# Reading a minibinder's interface with short-chain enoyl-CoA hydratase

A phenylalanine sits on a strand of short-chain enoyl-CoA hydratase, with a leucine and an arginine nearby and a proline-containing loop beyond. A helical minibinder of 87 residues is modelled against this surface. All structures and binding outcomes here come from computation, and none has been measured.

Target sequence: MGKLVKLVIKDKIAEVTIDNPPVNALNAQVIQELDETVEVIKGEEVGAVIITGAGEKAFVAGADISQFPSLNSDTGKKMVQTGQRVFDKIAALPIPVIGAIDGFALGGGCELALVCDIRIASEKARLGLPEVNLAIIPGYGGTQRLARLIGEGKAKELIFTADAVMAQEALQIGLVERVVPAGETVNAAREMAQKILSKGPLAIRKAKQAIDEGLKGSLRDGLDIEADLVGELFATEDLKEGATAFLKKRKPNYKGL

Starting binder: DKKERKKEIRKIFDELLEEAEELYKELVEDDDDDDDEENEFYKEELKEFIELLKKYRDNDEPDEDSQIEVLEFVYWVILDIRRRRRR

A model of the two together, with the target as the first chain:
Amino acid sequence: MGKLVKLVIKDKIAEVTIDNPPVNALNAQVIQELDETVEVIKGEEVGAVIITGAGEKAFVAGADISQFPSLNSDTGKKMVQTGQRVFDKIAALPIPVIGAIDGFALGGGCELALVCDIRIASEKARLGLPEVNLAIIPGYGGTQRLARLIGEGKAKELIFTADAVMAQEALQIGLVERVVPAGETVNAAREMAQKILSKGPLAIRKAKQAIDEGLKGSLRDGLDIEADLVGELFATEDLKEGATAFLKKRKPNYKGL
Amino acid sequence: DKKERKKEIRKIFDELLEEAEELYKELVEDDDDDDDEENEFYKEELKEFIELLKKYRDNDEPDEDSQIEVLEFVYWVILDIRRRRRR
Repeated sequence: MGKLVKLVIKDKIAEVTIDNPPVNALNAQVIQELDETVEVIKGEEVGAVIITGAGEKAFVAGADISQFPSLNSDTGKKMVQTGQRVFDKIAALPIPVIGAIDGFALGGGCELALVCDIRIASEKARLGLPEVNLAIIPGYGGTQRLARLIGEGKAKELIFTADAVMAQEALQIGLVERVVPAGETVNAAREMAQKILSKGPLAIRKAKQAIDEGLKGSLRDGLDIEADLVGELFATEDLKEGATAFLKKRKPNYKGL
Repeated sequence: DKKERKKEIRKIFDELLEEAEELYKELVEDDDDDDDEENEFYKEELKEFIELLKKYRDNDEPDEDSQIEVLEFVYWVILDIRRRRRR
């Protein structure tokens, strides 16, 4: 059980809460505890993950810059690579990861939001990558994930100006998938997770795999991956159950087989 | 030198509080019909962050890392509000 990263697993939903007051900054301890939390999730029967920040002001904002003057090129690179590796582990989870962004998501916080598969933002949320204000760049994948998600031009605008976007603009440009009233992000994420858990769990895992792996190469490569994963699903018990339940007009009972 | 460091941090809080309170006064003065709802949102937001600054400035047992985090966060908020008002 982490001091700054709390994990609660209930009904196959893992809720990960970053609780590092006052603004849930991603210091080295939070990064380490996220790494440990991912490893716990991998060892449990979890069908969806929700990531959020404690409190109502920030999802994750602020940075621990106190050590920056003592870092050099090598140690600075290693610091960001450590965070990148942990974020890569979160992104690589074979189940949906939902970001419940109830407040400010700045710098590493925006980067953590970008790691999630789906972002549900409060109407009060603001997302931005202000690292150039400190003469540095986003180091936990923001230059890559933001540009891939919302396009190069808008990503460059936000990164070069250090400007943030409000939740509704974030929705319009594709940075978040849903906006809800203040205080409702975690409940909305839970409702979405419950909906996901009502589906065939192998189908959900393979759909995420098809999208994530398929987009790493050419369209042709992605279509080949998709076809392979579809073929694997035809051998499952859950596909037979889903088809049978539909034809008989009853609720399916999926077992992940 | 812990004592000198605390004085420096306190000075930064005082300066940022002054900037936050100035921005709040500007929002009150610019409260016209076209921007009433947006200015009211920023006024309420800024009021909360002024209280947050005071809380961490006046803490009996301050944690320096938390103080720096609040300063950076609120400084960024002030810049964001000023930028949005100019558009």

Each mutant changes binder residues only and is compared with the working design, the best one so far.

## Around the target's Arg126

What happens with glutamine in place of Phe41 and tryptophan in place of Asp80? Predicted affinity is higher, and both changes enter the working design. On helix 3, Asp80 forms a salt bridge with the target's Arg126. Trp80 instead lies against Arg126, Ala164 and Met166 and hydrogen bonds to Asp163, while Gln41, on helix 2, loosens the old contact with the target's Lys124 and Met166. A broad ring plausibly covers this mixed surface better than a short acid, though neither change is tested alone.

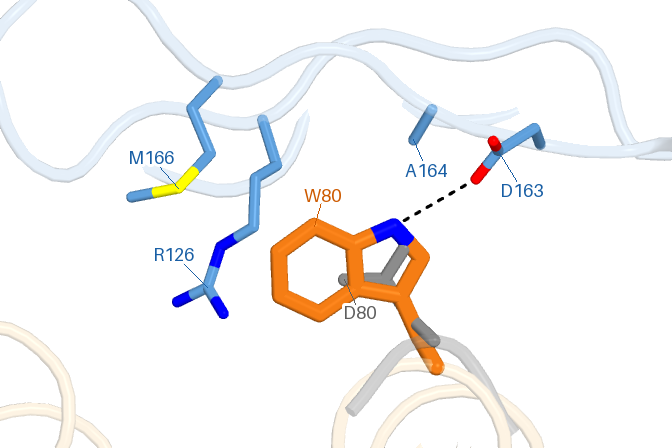
Tryptophan in place of Asp80 near Arg126, Asp163, Ala164 and Met166, with the old side chain gray, the new one orange and target residues blue. Throughout, dashed lines are the polar contacts of just the one model drawn; some don't hold up in repeat predictions, and the text doesn't count them.

How about arginine in place of Tyr24, alanine in place of Leu27, glutamate in place of Gln41 and phenylalanine in place of Glu45? Computed binding drops sharply, and the model cannot place the binder reliably. Phe45 cannot keep Glu45's salt bridge to the target's Arg126. Tyr24 and Leu27, on helix 1, have no lasting target contact, so any harm there may come through the fold.

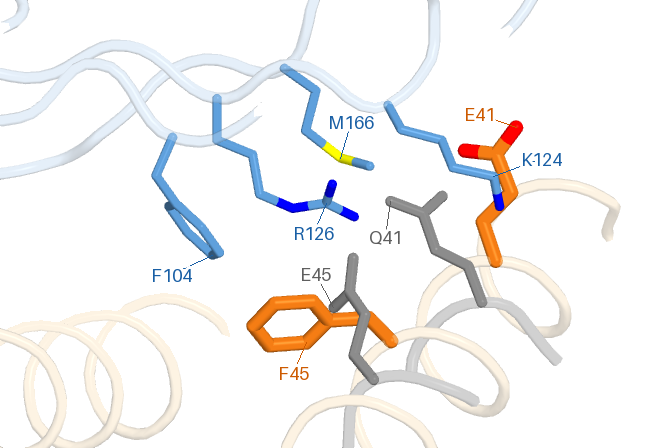
Phenylalanine in place of Glu45 and glutamate in place of Gln41, with the target's Phe104, Lys124, Arg126 and Met166.

## The hydrophobic patch and its borders

What follows from phenylalanine in place of Gln41 and methionine in place of Phe73? The pair is computed to be strongly unfavorable. Phe41 regains its earlier contacts and adds the target's Arg126. Phe73, on helix 3, rests on the target's Val23, Ala61, Phe104 and Leu106, but Met73 misses Leu106. A flexible chain may fill this patch less well than a flat ring.

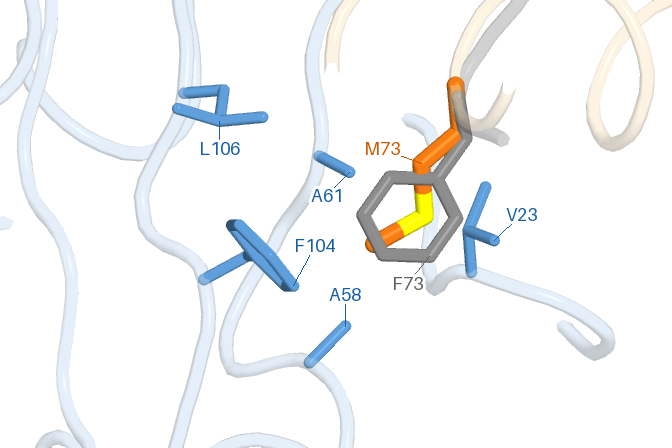
Methionine in place of Phe73, with the target's Val23, Ala58, Ala61, Phe104 and Leu106.

And tyrosine in place of Phe73, with glutamine in place of Arg83? Predicted affinity is much lower. Tyr73 keeps the same partners, and Gln83 gains a hydrogen bond to the backbone of the target's Thr161. However, the binder's Trp76 leaves the target's Phe104, Leu106 and Ala164 for Leu134. The added hydroxyl may suit the nonpolar patch poorly and shift the helix.

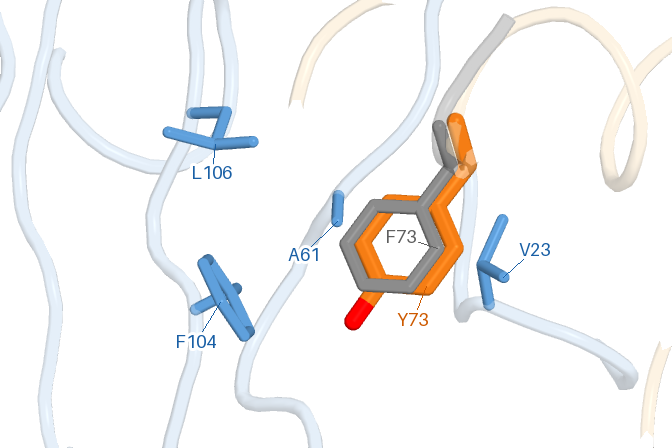
Tyrosine in place of Phe73, with the target's Val23, Ala61, Phe104 and Leu106.

What comes of asparagine in place of Glu45, lysine in place of Phe49, glutamate in place of Leu52 and alanine in place of Glu69? Computed binding falls steeply, with no dependable pose. The set removes the acid that pairs with the target's Arg126, shortens the side chain against its Ala25, and puts charges where nonpolar residues meet its Phe104 and Pro22. Any of these could contribute.

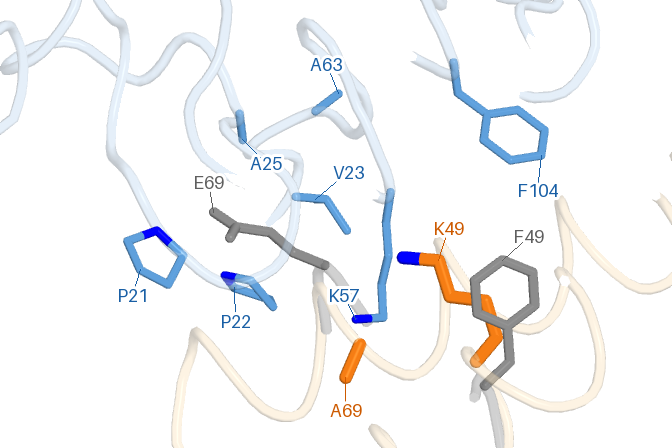
Alanine in place of Glu69 and lysine in place of Phe49, laid onto the earlier design's pose, with target residues including Ala25, Lys57 and Phe104.

What about aspartate in place of Glu45 and serine in place of Glu69? Predicted affinity is essentially unchanged, so the working design stays. Asp45 preserves the salt bridge to the target's Arg126, suggesting that charge matters more than length here. Ser69 only grazes the target's Val23 and Ala25, so Glu69's closer packing on Ala25 appears dispensable.

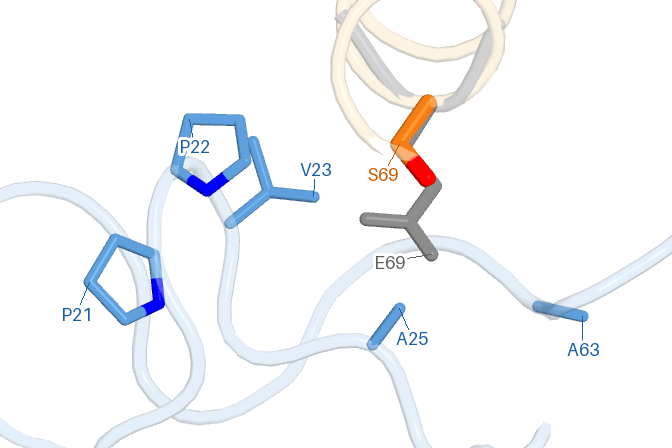
Serine in place of Glu69, with the target's Pro21, Pro22, Val23, Ala25 and Ala63.

## The loop carrying the target's Pro22

How does the binder fare with glutamate in place of Leu52 and aspartate in place of Glu69? Computed binding goes far down, and no convincing complex emerges. Leu52, on helix 2, only brushes the target's Pro22, so lost contact explains little. It may support the binder's own helix packing, which a charge would disturb. Asp69 would also hold its charge closer to the backbone, near the target's Ala25.

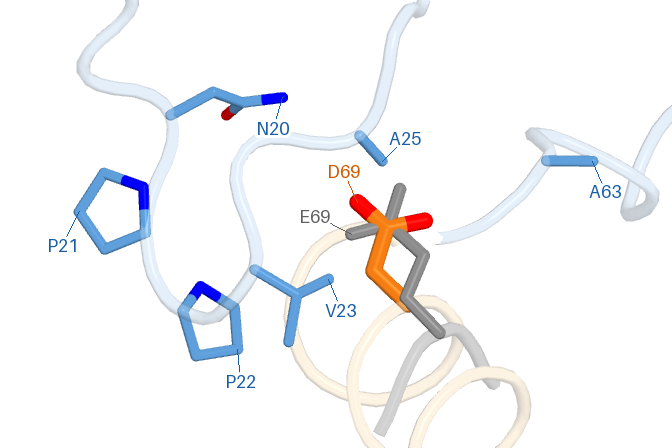
Aspartate in place of Glu69, with target residues including Pro22, Val23, Ala25 and Ala63.

What is the effect of aspartate in place of Glu48 and phenylalanine in place of Tyr56? Together they are computed to be unfavorable. Asp48 turns a faint contact with the target's Lys57 into a salt bridge, and Phe56 lies on its Pro22 as tyrosine does. These contacts do not explain the decline.

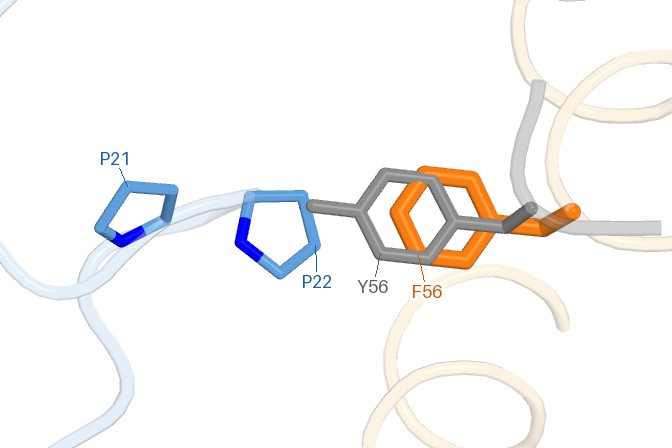
Phenylalanine in place of Tyr56, with the target's Pro21 and Pro22.

Now suppose isoleucine in place of Leu52 and tryptophan in place of Tyr56? Predicted affinity is far lower, and the binder's position is uncertain. Both helix 2 positions face the target's Pro22 and remain hydrophobic, so shape may be responsible. Isoleucine branches near the backbone, and tryptophan needs more room.

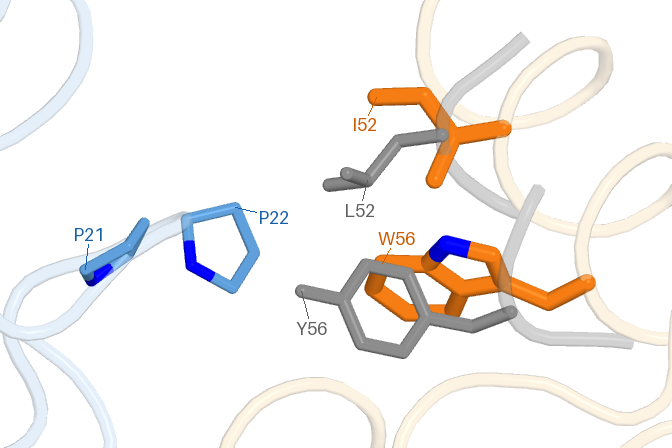
Tryptophan in place of Tyr56 and isoleucine in place of Leu52, with the target's Pro21 and Pro22.

## Along the binder's helix 3

What results from glutamate in place of Asp65 and glutamine in place of Phe73? The combination is computed to be highly unfavorable, with no trustworthy pose. Position 65 remains acidic near the target's Asp64. Gln73 is the likelier cause, since it offers a polar amide to the nonpolar patch around the target's Phe104.

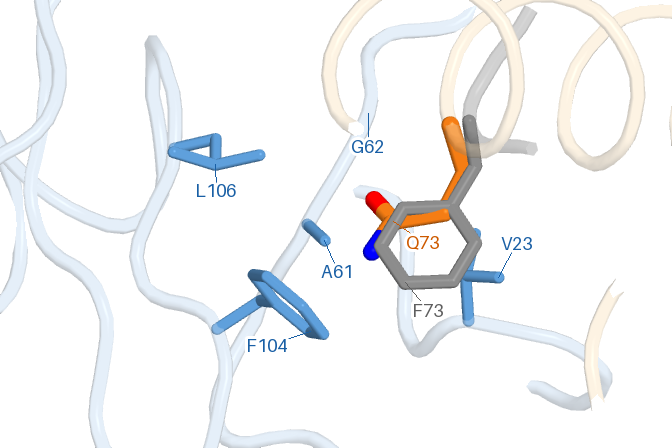
Glutamine in place of Phe73, with the target's Val23, Ala61, Gly62, Phe104 and Leu106.

What of glutamate in place of Asp65, leucine in place of Ile68, serine in place of Glu69 and leucine in place of Glu72? Computed binding goes up, and all four changes are carried forward. Glu65 trades a hydrogen bond with the target's Ser66 for one with its Asn27, while staying near the like charge of Asp64. Leu68 touches the target's Ser66 as well as Ile65, and Ser69 makes only light contact. Leu72 settles on the target's Leu134, which Glu72 merely skims. That nonpolar match may help, but the gain belongs to the set.

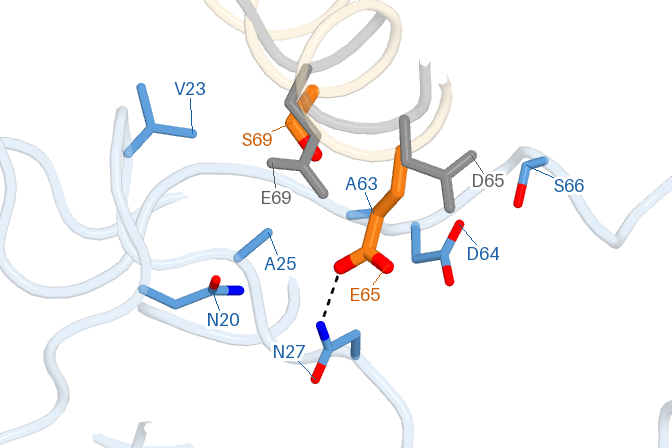
Glutamate in place of Asp65 and serine in place of Glu69, with target residues including Ala25, Asn27, Asp64 and Ser66.

What happens given arginine in place of Glu45, alanine in place of Phe49, isoleucine in place of Ser69 and valine in place of Leu72? Predicted affinity plunges, and the model finds no settled arrangement. Arg45 would face the like charge of the target's Arg126. Ala49 and Val72 shrink the side chains against its Phe104 and Leu134, while Ile69 could crowd its Val23 loop.

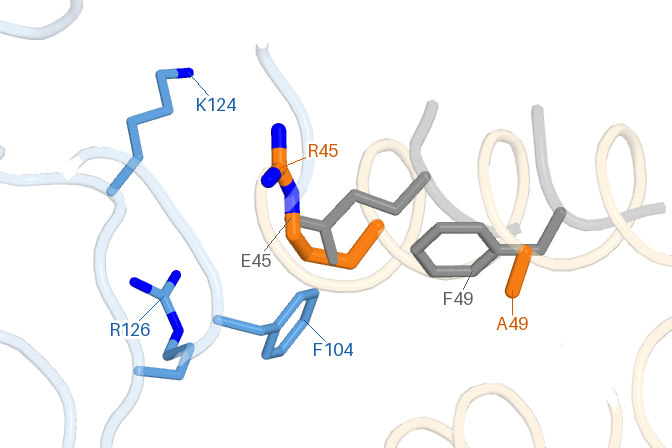
Arginine in place of Glu45 and alanine in place of Phe49, with the target's Phe104, Lys124 and Arg126.

## Near the target's Leu134

How do glutamate in place of Leu52 and phenylalanine in place of Leu72 compare? Computed binding is much weaker, without a reliable pose. Phe72 may be too bulky beside the target's Leu134. Yet every mutant carrying Glu52 loses its pose, so the ring's own effect is unclear.

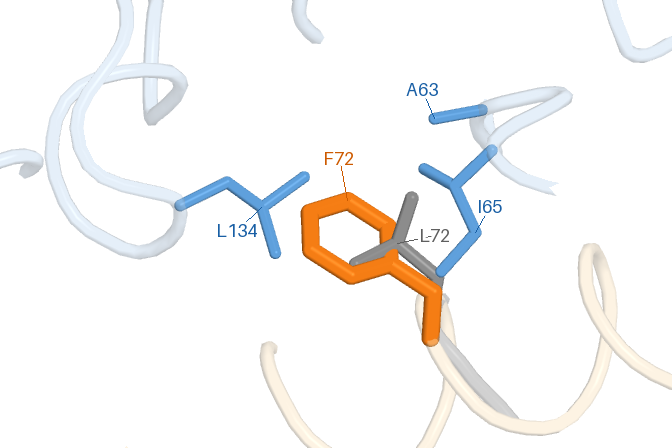
Phenylalanine in place of Leu72, with the target's Ala63, Ile65 and Leu134.

What do methionine in place of Phe49 and tryptophan in place of Tyr75 bring? The pair is computed to be favorable, and both join the working design. Tyr75 has no consistent target contact, whereas Trp75 reaches the target's Asn133 and Leu134, probably thanks to its larger ring. Met49 gives up contact with the target's Phe104. Elsewhere on helix 2, Glu38 and Tyr42 now meet the target's Met166, and Gln41 hydrogen bonds to its Arg126.

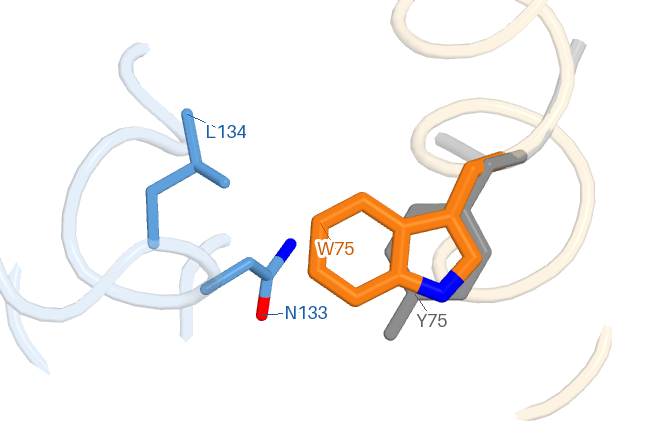
Tryptophan in place of Tyr75, with the target's Asn133 and Leu134.

## Across the target's Pro22 and Phe104

What about aspartate in place of Glu48, proline in place of Val70, leucine in place of Phe73 and leucine in place of Arg84? Predicted affinity is far lower, although Asp48 again pairs with the target's Lys57. Leu73 misses the target's Leu106. Leu84 loses Arg84's salt bridges to the target's Asp163 and Glu169 and its hydrogen bond to the Ala164 backbone. Pro70 still touches the target's Pro22, but may strain helix 3.

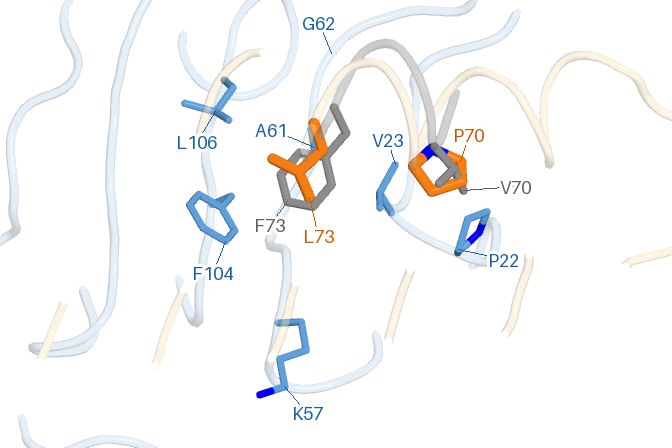
Leucine in place of Phe73 and proline in place of Val70, with target residues including Pro22, Val23, Phe104 and Leu106.

And isoleucine in place of Glu45, alanine in place of Val70, tyrosine in place of Leu72 and leucine in place of Phe73? Computed binding goes down. Ile45 forfeits the salt bridge to the target's Arg126, and Ala70 hardly reaches its Pro22. Tyr72 keeps the target's Leu134 and exchanges Ala63 for Gly62, while Leu73 loses Ala61 and Leu106. Thinner packing and the missing charge pair probably both contribute.

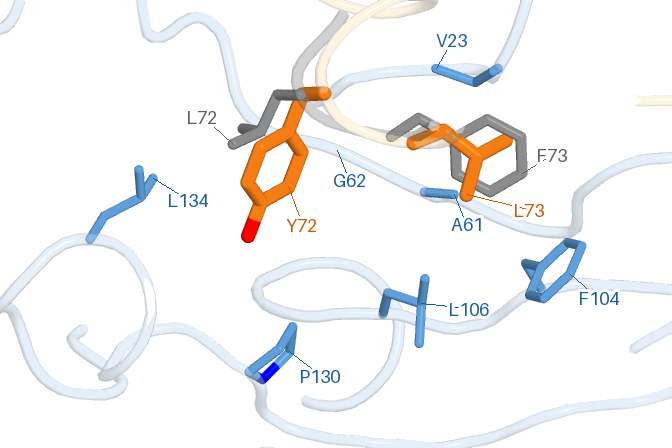
Leucine in place of Phe73 and tyrosine in place of Leu72, with target residues including Val23, Phe104, Leu106 and Leu134.

## What the target asks of a binder

The best design carries Gln41, Met49, Glu65, Leu68, Ser69, Leu72, Trp75 and Trp80. Its predicted affinity is far higher than the starting binder's, and its interface is modelled with confidence.

Final binder: DKKERKKEIRKIFDELLEEAEELYKELVEDDDDDDDEENEQYKEELKEMIELLKKYRDNDEPDEESQLSVLLFVWWVILWIRRRRRR

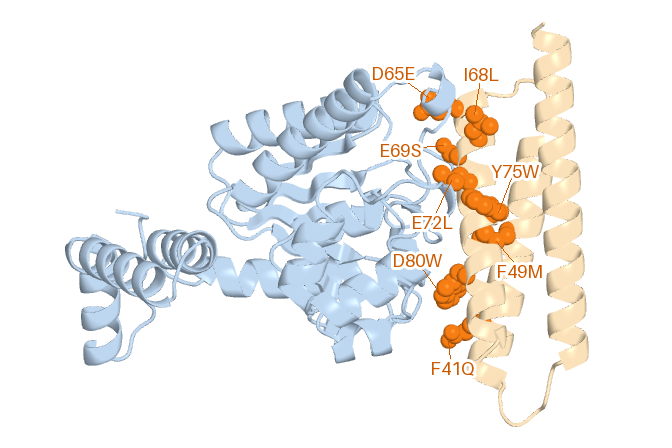
The final complex, with the target pale blue, the binder pale orange and side chains that differ from the start as orange spheres.

The predictions favor a hydrophobic face on helix 3, centered on Phe73 against the target's Val23, Ala61, Phe104 and Leu106. They also favor Leu72 and Trp75 by the target's Leu134, and Trp80 across its Arg126, Ala164 and Met166. Binder residues Trp76 and Val77 fill out this face, and Tyr56 and Val70 cover the target's Pro22, though none is varied alone. At the edges, the preferred chemistry is an acid at binder position 45 for the target's Arg126, and arginine at 84 for its Asp163 and Glu169.

The predictions argue against replacing Phe73 or Leu52, removing the acid at 45, or putting lysine or alanine at 49. Because every mutant combines changes, these are patterns across mutants, and the effect of each single change remains an inference.